Mutating a minibinder against gamma-glutamylaminecyclotransferase

The site on this Percomorphaceae gamma-glutamylaminecyclotransferase posed a mixed chemical problem. It was built largely from loops and set greasy side chains among charged ones, mostly acids. A binder had to cover the hydrophobic surface without stranding those charges away from water or a partner.

Target sequence: MARVLFYGTLKKGQPNYHHVLNRNNGNAEFLATAITIQRYPLVIATKDNIPFLLNLPGQGQRVHGELYQVDEKMLKYLDIFESVPNLYQRTVEEVEITEWAGKEEEKPPGRTIDAFVYSTTAYQPSWLSLPTYKSYDSYGDHGLTYVCEED

Starting binder, 89 residues: QKLTEDEAKKLLPKLRGRRRTAFILAALTGDDELEDELKEVLKEANKKGGATPETAEKYISVIKKIEKKLKEQGKSSERFSKAVEFLLQ

Modelled complex:
């Protein structure tokens, strides 16, 4: 079992959430909402309005996401989905729990825990001039709706 | 050599888990025409009966154009070559 923070299209209510629900990909259980301790630029880029978390620690903002517990099958699926290690990297990041929703006996004793986060070092330099976000919403007021949906 | 129908039916269904990788590589070129060509091919492949040798050849062609463009831009690293290999397996 592994803990993963989803900050982008895989979050509940976002365009790719159905991949998290698909049992053919593995199992995922929602644990909490959380925020990264470290700052990262979360930008929406390309003609497809893809959210990218840029692996530039200390830049941008602390990023809001959803913490899940996933099995090994789902973790392998996510690595493929994120094209690890060629485009994205999966790193261990400290996250601050904002609202625990898991089982009470599984609640961590402190305010922070470690989770996997996917970020990328493959980006256009022009993306560094884009607005950064604390929280991604494909349908948000920015008008940059995600276009690259599958099925 | 042209792909067989069996080869197309093995390659094109895998695109379901690879579309995001392909779009990111295309976007890294900064070439709107390559992005649009990729989108058109992926739409064609996703249609009922769209897993044809012709569509598979179009997909391979656009991925190779993307790789060539990245190399021309000085973005010829091992990780991009491996991402292309992944897309064409």
């Amino acid at each position: 079992m592994a803990r993963v923070l989803f900050y982008g299209t895989l979050k509940k209510g976002q365009p790719n959430y159905h991949h998290v629900l698909n049992r053919n990909n593995g199992n995922a259980e929602f644990l909490a909402t959380a925020i990264t301790i470290q700052r990262y630029p979360l930008v929406i880029a390309t003609k497809d309005n893809i959210p990218f978390l840029l692996n530039l620690p200390g830049q941008g903002q602390r990023v809001h996401g959803e913490l899940y517990q996933v099995d090994e099958k789902m973790l392998k699926y996510l690595d493929i989905f994120e094209s690890v290690p060629n485009l994205y990297q999966r790193t261990v990041e400290e996250v601050e729990i904002t609202e625990w929703a898991g089982k009470e006996e599984e609640k961590p004793p402190g305010r922070t825990i470690d989770a996997f986060v996917y970020s990328t070092t493959a980006y256009q330099p022009s993306w560094l001039s884009l607005p950064t976000y604390k929280s991604y919403d494909s349908y948000g007021d920015h008008g940059l709706t995600y276009v690259c949906e599958e099925d | 050599q042209k792909l067989t129908e069996d080869e197309a039916k093995k390659l094109l269904p895998k695109l379901r888990g690879r579309r995001r990788t392909a779009f990111i590589l295309a976007a890294l070129t900064g070439d709107d025409e390559l992005e649009d060509e990729l989108k058109e091919v992926l739409k064609e492949a996703n249609k009922k009966g769209g897993a044809t040798p012709e569509t598979a050849e179009k997909y391979i062609s656009v991925i190779k154009k993307i790789e060539k463009k990245l190399k021309e831009q000085g973005k010829s690293s091992e990780r991009f070559s491996k991402a292309v290999e992944f897309l064409l397996q």

All structures and binding effects here came from calculation, and none from experiment. The binder met the target with helices 1, 2 and 4. Each variant was made from, and compared with, the incumbent, meaning the best design up to that point. All mutations were in the binder.

Variant 1. T21A with I24L, both in helix 1, left predicted binding about the same. A21 only grazed target S83, where the threonine had rested. L24 kept the isoleucine's contacts with target F52 and L87 and also reached Y88 and W127, but binder R20, F23 and R79 each gave up a contact while others formed. The changes may have offset one another, and the starting design remained the incumbent.

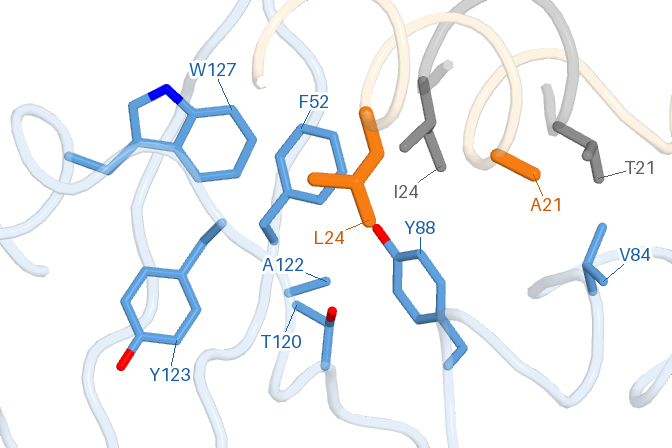
I24L and T21A with target F52, Y88 and W127; in the close-ups, old side chains are gray, new ones orange and target residues blue. In every panel, a dashed line is a polar contact in that particular model; the text follows the consensus of the predictions, so the two can differ.

Variant 2. R19H with L25F, in helix 1, gave a poorer predicted binder. Binder R19 had lain against target E150, and L25 had just brushed target L87. The variant could not be placed reliably on the target, so its new contacts were unknown. A shorter, mostly neutral histidine beside an acid could have been the cause, as could the bulkier ring at 25.

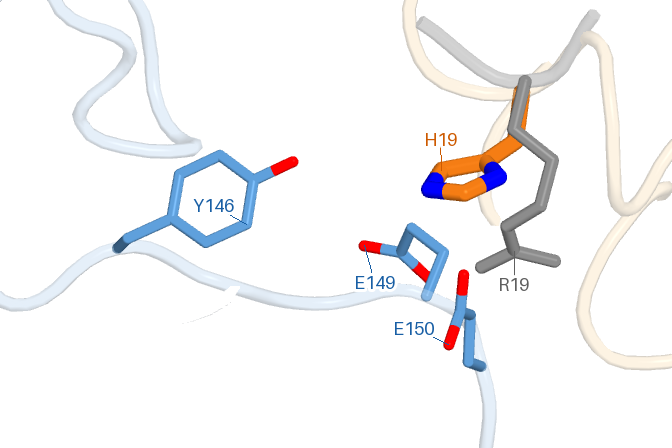
R19H with target Y146, E149 and E150.

Variant 3. R20D in helix 1 and R79N in helix 4 made a much poorer predicted binder, with no dependable binding geometry. Binder R20 had formed a salt bridge with target E82, lain against F81 and Y88, and hydrogen-bonded to Y88. Binder R79 had hydrogen-bonded to the side chain and backbone of target T121 while resting on N86 and A122. Both replacements probably lacked the reach for these roles, and aspartate would also repel the target's E82.

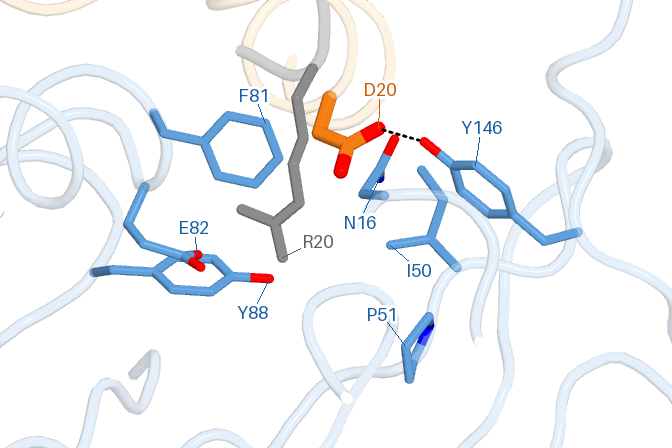
R20D with target F81, E82 and Y88.

Variant 4. A poorer predicted binder came from L28F in helix 1 with K82I in helix 4. Binder L28 had nestled against target A122 and Y123, with a backbone hydrogen bond to Q124, whereas K82 had hardly met target N86. The modelled complex became uncertain. Position 28 had more contact to lose, but this pair could not separate the two effects.

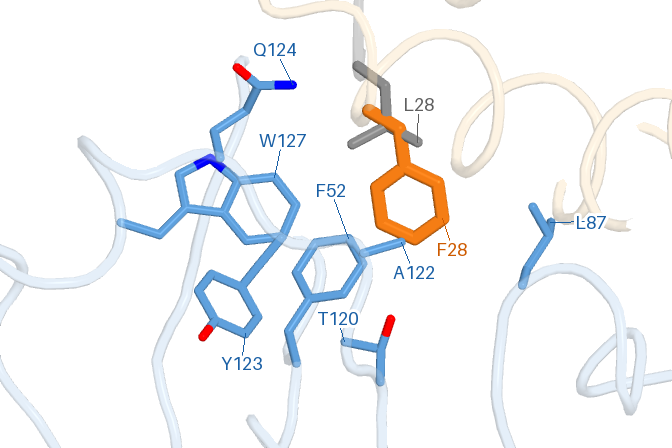
L28F with target A122, Y123, Q124 and W127.

Variant 5. I24L alone was neither a better nor a poorer predicted binder. Leucine preserved the contacts with target F52 and L87 and added Y88, while binder F23 traded target C148 for E149. The hydrophobic patch seemed to accept either isomer. Set beside variant 1, this also suggested that T21A had mattered little.

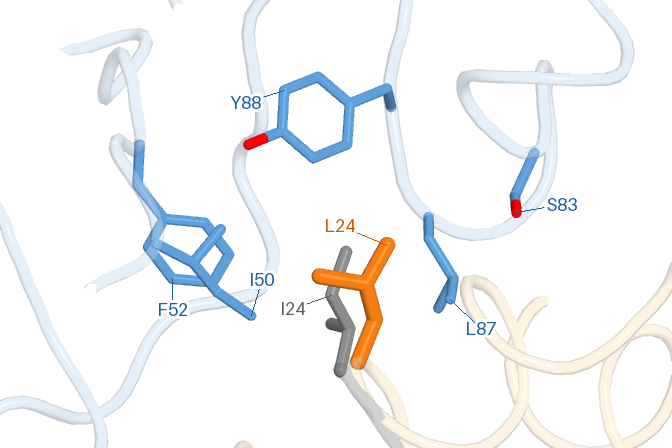
I24L with target F52, L87 and Y88.

Variant 6. L28M produced a poorer predicted binder. No trustworthy arrangement replaced the leucine's fit against target A122 and Y123. Methionine is similarly hydrophobic but unbranched and more flexible, so this spot probably depended on shape as well as greasiness.

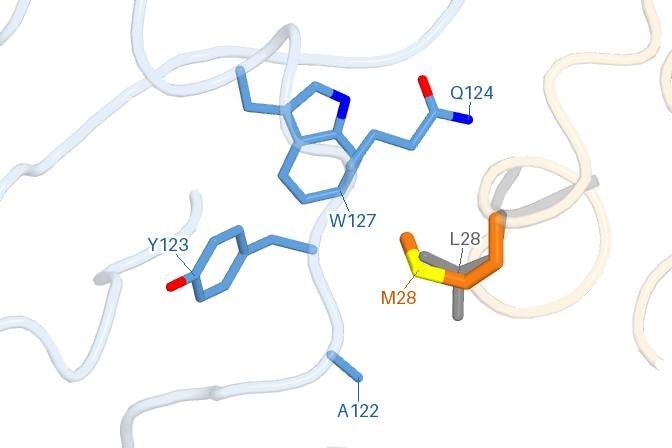
L28M with target A122, Y123 and Q124.

Variant 7. A27V, in helix 1, made no appreciable difference to predicted binding. Valine kept the alanine's contact with target T46 and extended to I50. Binder F23 left target C148 for D48, I50 and E149. There was apparently room for a small branched side chain, but the extra contact brought no gain.

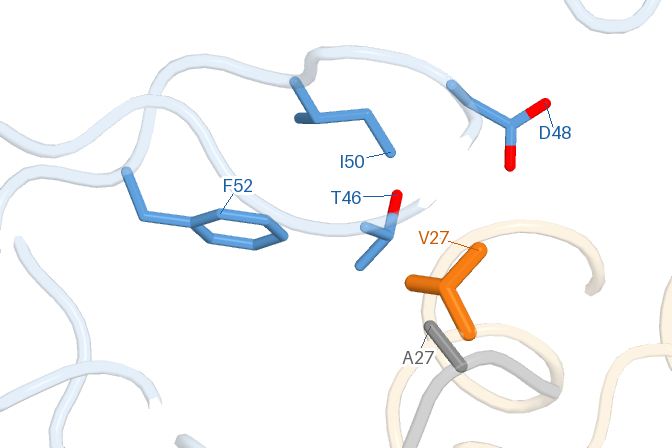
A27V with target T46, D48, I50 and F52.

Variant 8. With K75M, in the loop before helix 4, predicted binding stayed level. The lysine had only skimmed target Q124, and methionine found no lasting partner. Elsewhere, binder R16 met target D151 and binder R79 lost target A122. Position 75 appeared too peripheral for this swap to matter.

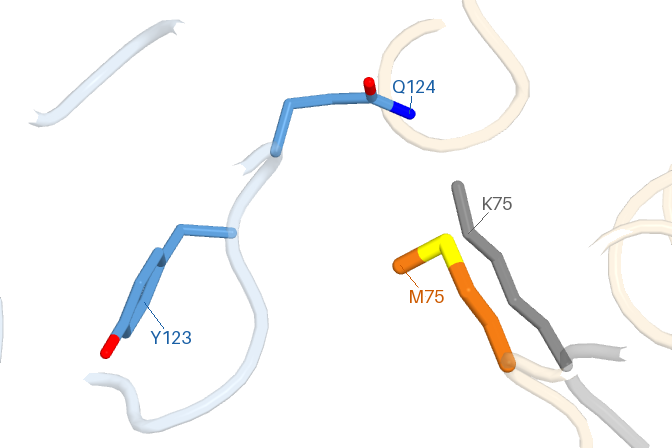
K75M with target Y123 and Q124.

Variant 9. N46H, in helix 2, yielded a comparable predicted binder. Asparagine and histidine alike made only glancing contact with target D151, which binder R16 now reached. Exchanging polar groups at a probably solvent-exposed rim had little evident consequence.

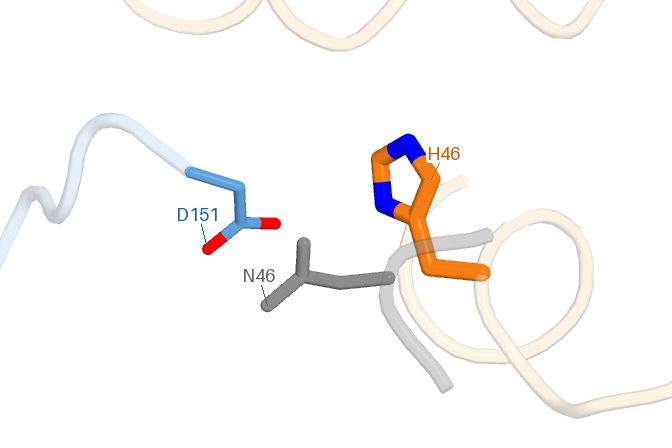
N46H with target D151.

Variant 10. R79S and A83Y, both in helix 4, gave a far poorer predicted binder that lacked a credible placement. Serine was probably too short to reproduce the arginine's hydrogen bonds to target T121. Binder A83 had sat at the fringe of target N86, where a tyrosine might have crowded the loop. Either mutation could have accounted for the loss.

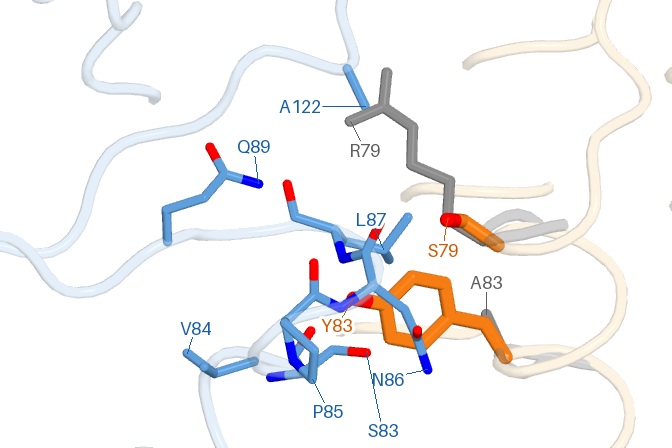
R79S and A83Y, with the variant laid onto the earlier design's pose, beside target N86, L87 and A122.

Variant 11. The pair R20A and K75E was a much poorer predicted binder, and its position on the target was unresolved. Alanine could supply neither the salt bridge to target E82 nor the long contact with F81 and Y88. Since binder position 75 had tolerated methionine, R20A was the likelier cause, although a new acid near this acidic site might have contributed.

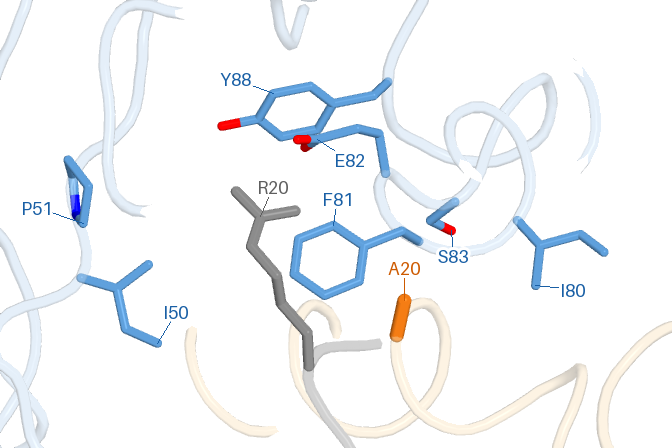
R20A with target F81, E82 and Y88.

Variant 12. L15I with R20I, in helix 1, resulted in a poorer predicted binder without a well-defined complex. Binder L15 had made no consistent target contact, though changing it could have affected the fold. Isoleucine at 20 offered hydrophobic bulk but no charge for target E82 and no hydrogen bond for Y88. As with aspartate and alanine, the result pointed to a need for arginine without isolating it.

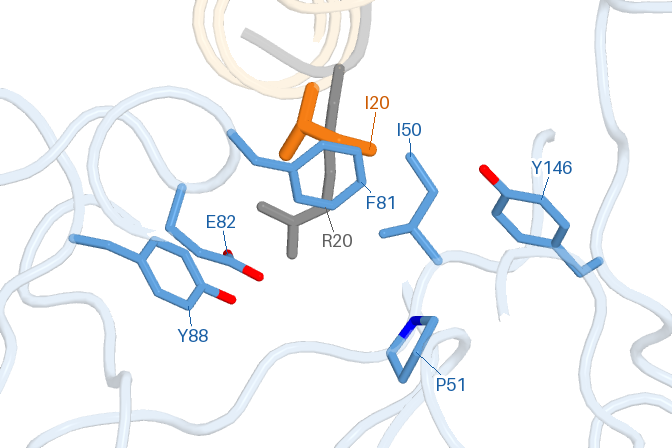
R20I with target F81, E82 and Y88.

Variant 13. Combining L25M in helix 1 with D32T in helix 2 made a poorer predicted binder, again with no reliable geometry. Binder L25 had been in marginal contact with target L87, and D32 with target K47. Removing an acid near that lysine might have cost some attraction, but such faint contacts did not really explain the outcome.

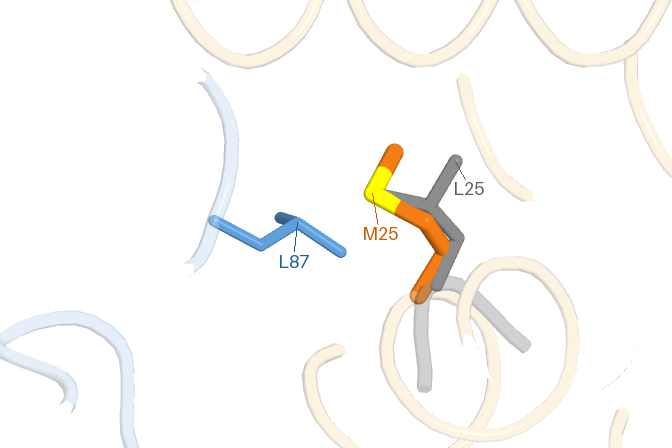
L25M with target L87.

Variant 14. L28F by itself was a poorer predicted binder, and its placement was uncertain. K82I had therefore not been needed for the decline in variant 4. With both phenylalanine and methionine faring worse, the surface at target A122 and Y123 seemed to suit leucine's compact, branched shape.

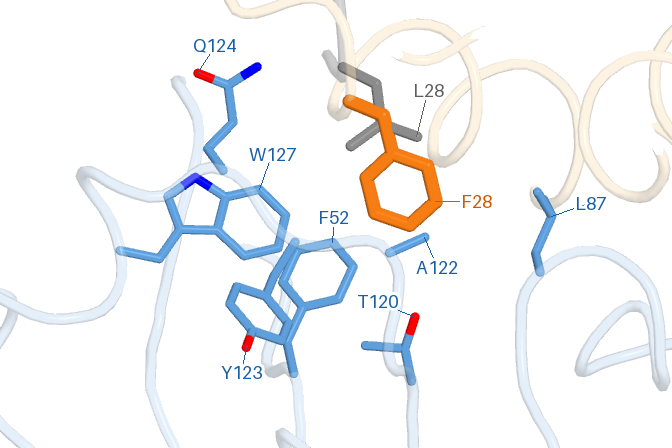
L28F with target F52, A122, Y123 and W127.

Variant 15. I24M, together with F80M in helix 4, gave a poorer predicted binder that could not be positioned with confidence. Binder I24 had covered target F52 and L87, and binder F80 had covered target L87 and A122. Two flexible chains may have enclosed that target leucine less well than a branched chain and a ring, though their separate shares were unknown.

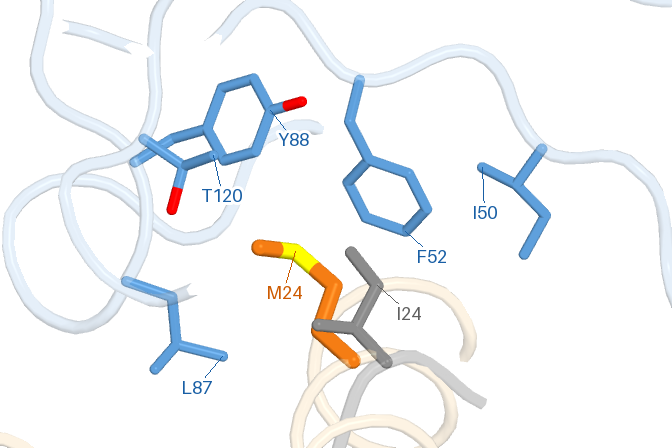
I24M with target F52, L87 and Y88.

Variant 16. A27G was a better predicted binder and became the incumbent. Alanine had pressed against target T46, whereas glycine only lightly met T46, Q124 and W127. The new contacts arose elsewhere: binder E35 hydrogen-bonded to the backbone of target K47, binder F23 met target D48, and binder A83 met target L87. Losing the methyl group may have let the binder settle differently, despite glycine's usual cost in a helix. Simple relief of crowding was an incomplete explanation, since valine had been tolerated.

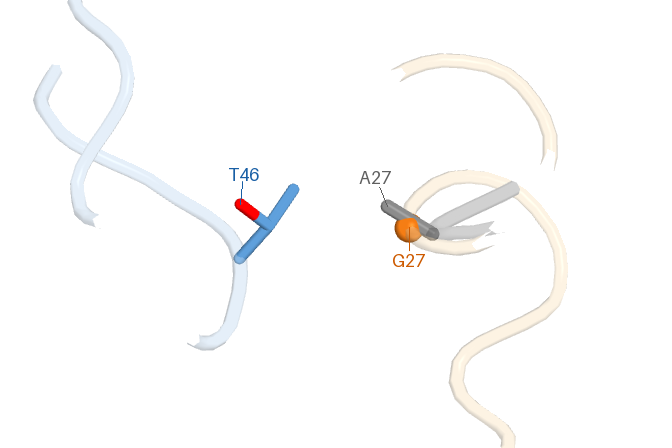
A27G with target T46.

Variant 17. T29H, in helix 1, made a far poorer predicted binder, with no convincing bound arrangement. The threonine had scarcely reached target Q124, so lost contact did not explain so large an effect. The ring may have crowded that loop or disturbed the binder's own packing.

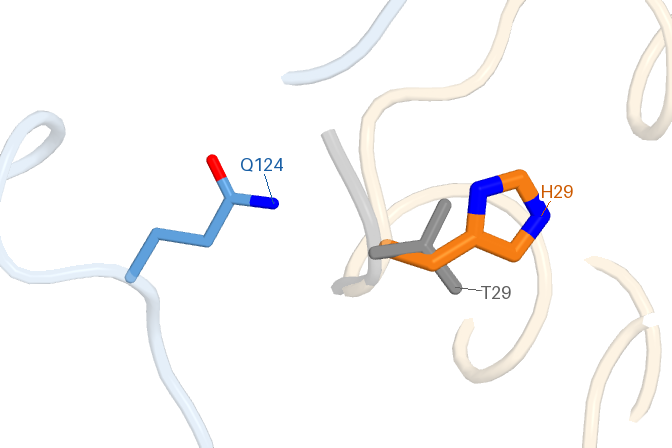
T29H with target Q124.

Variant 18. F23R in helix 1 with D32E in helix 2 gave a much better predicted binder, which took over as the incumbent. The phenylalanine had lain against target D48 and C148. Arginine lay along D48 and E149, formed a salt bridge with D48 and hydrogen-bonded to the backbone of V147, chemistry well matched to these acidic loops. Binder E32 rested on target K47 as the aspartate had in the previous incumbent, and binder A83 lost target L87. The contacts suggested F23R as the main contributor, but neither mutation was tested alone.

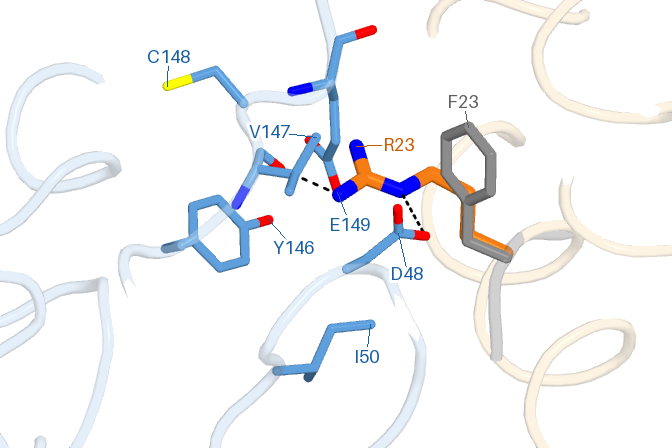
F23R with target D48, V147, C148 and E149.

Variant 19. G27K with E32L produced a far poorer predicted binder, for which no secure placement emerged. Lysine put a long, charged chain where glycine had sat near target T46, and leucine removed the acid beside target K47. Crowding, lost attraction or both could have been responsible, and the incumbent stood.

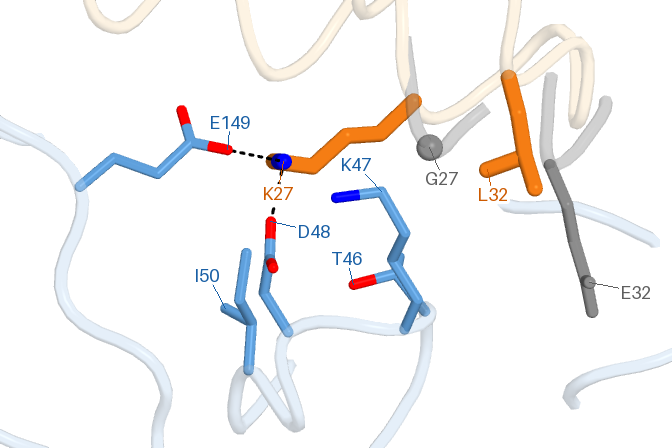
G27K and E32L with target T46, K47 and D48.

The best design overall was variant 18, carrying A27G, F23R and D32E. It was a far better predicted binder than the start, and its interface was modelled with confidence.

Final binder: QKLTEDEAKKLLPKLRGRRRTARILAGLTGDEELEDELKEVLKEANKKGGATPETAEKYISVIKKIEKKLKEQGKSSERFSKAVEFLLQ

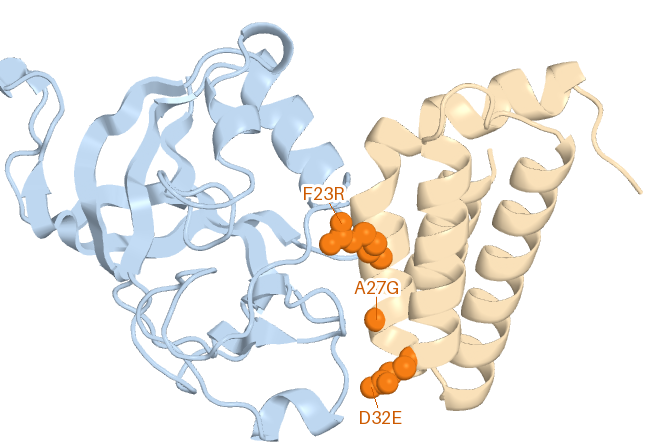
The whole final complex, with the target pale blue, the binder pale orange and side chains that differ from the start as orange spheres.

The predictions favored a hydrophobic centre ringed by long polar side chains. In the centre, they favored binder isoleucine or leucine at 24 against target F52 and L87, and binder leucine at 28 against target A122, Y123 and W127. Binder L25 and F80 completed the cover of target L87. Around this, the favored design had binder R20 paired with target E82, binder R23 with target D48, and binder R79 hydrogen-bonded to target T121. Binder acids at 32, 35 and 36 gathered around target K47, and glycine did best at binder position 27.

The predictions argued against phenylalanine or methionine at binder position 28 and histidine at 29. On the weaker evidence of paired mutations, they also disfavored replacing binder R20 or R79, putting lysine at 27, or removing the acid at 32. Added hydrophobic contact at 24 or 27 brought no predicted gain, whereas the largest advance came with a charge matched to the target's acidic loops.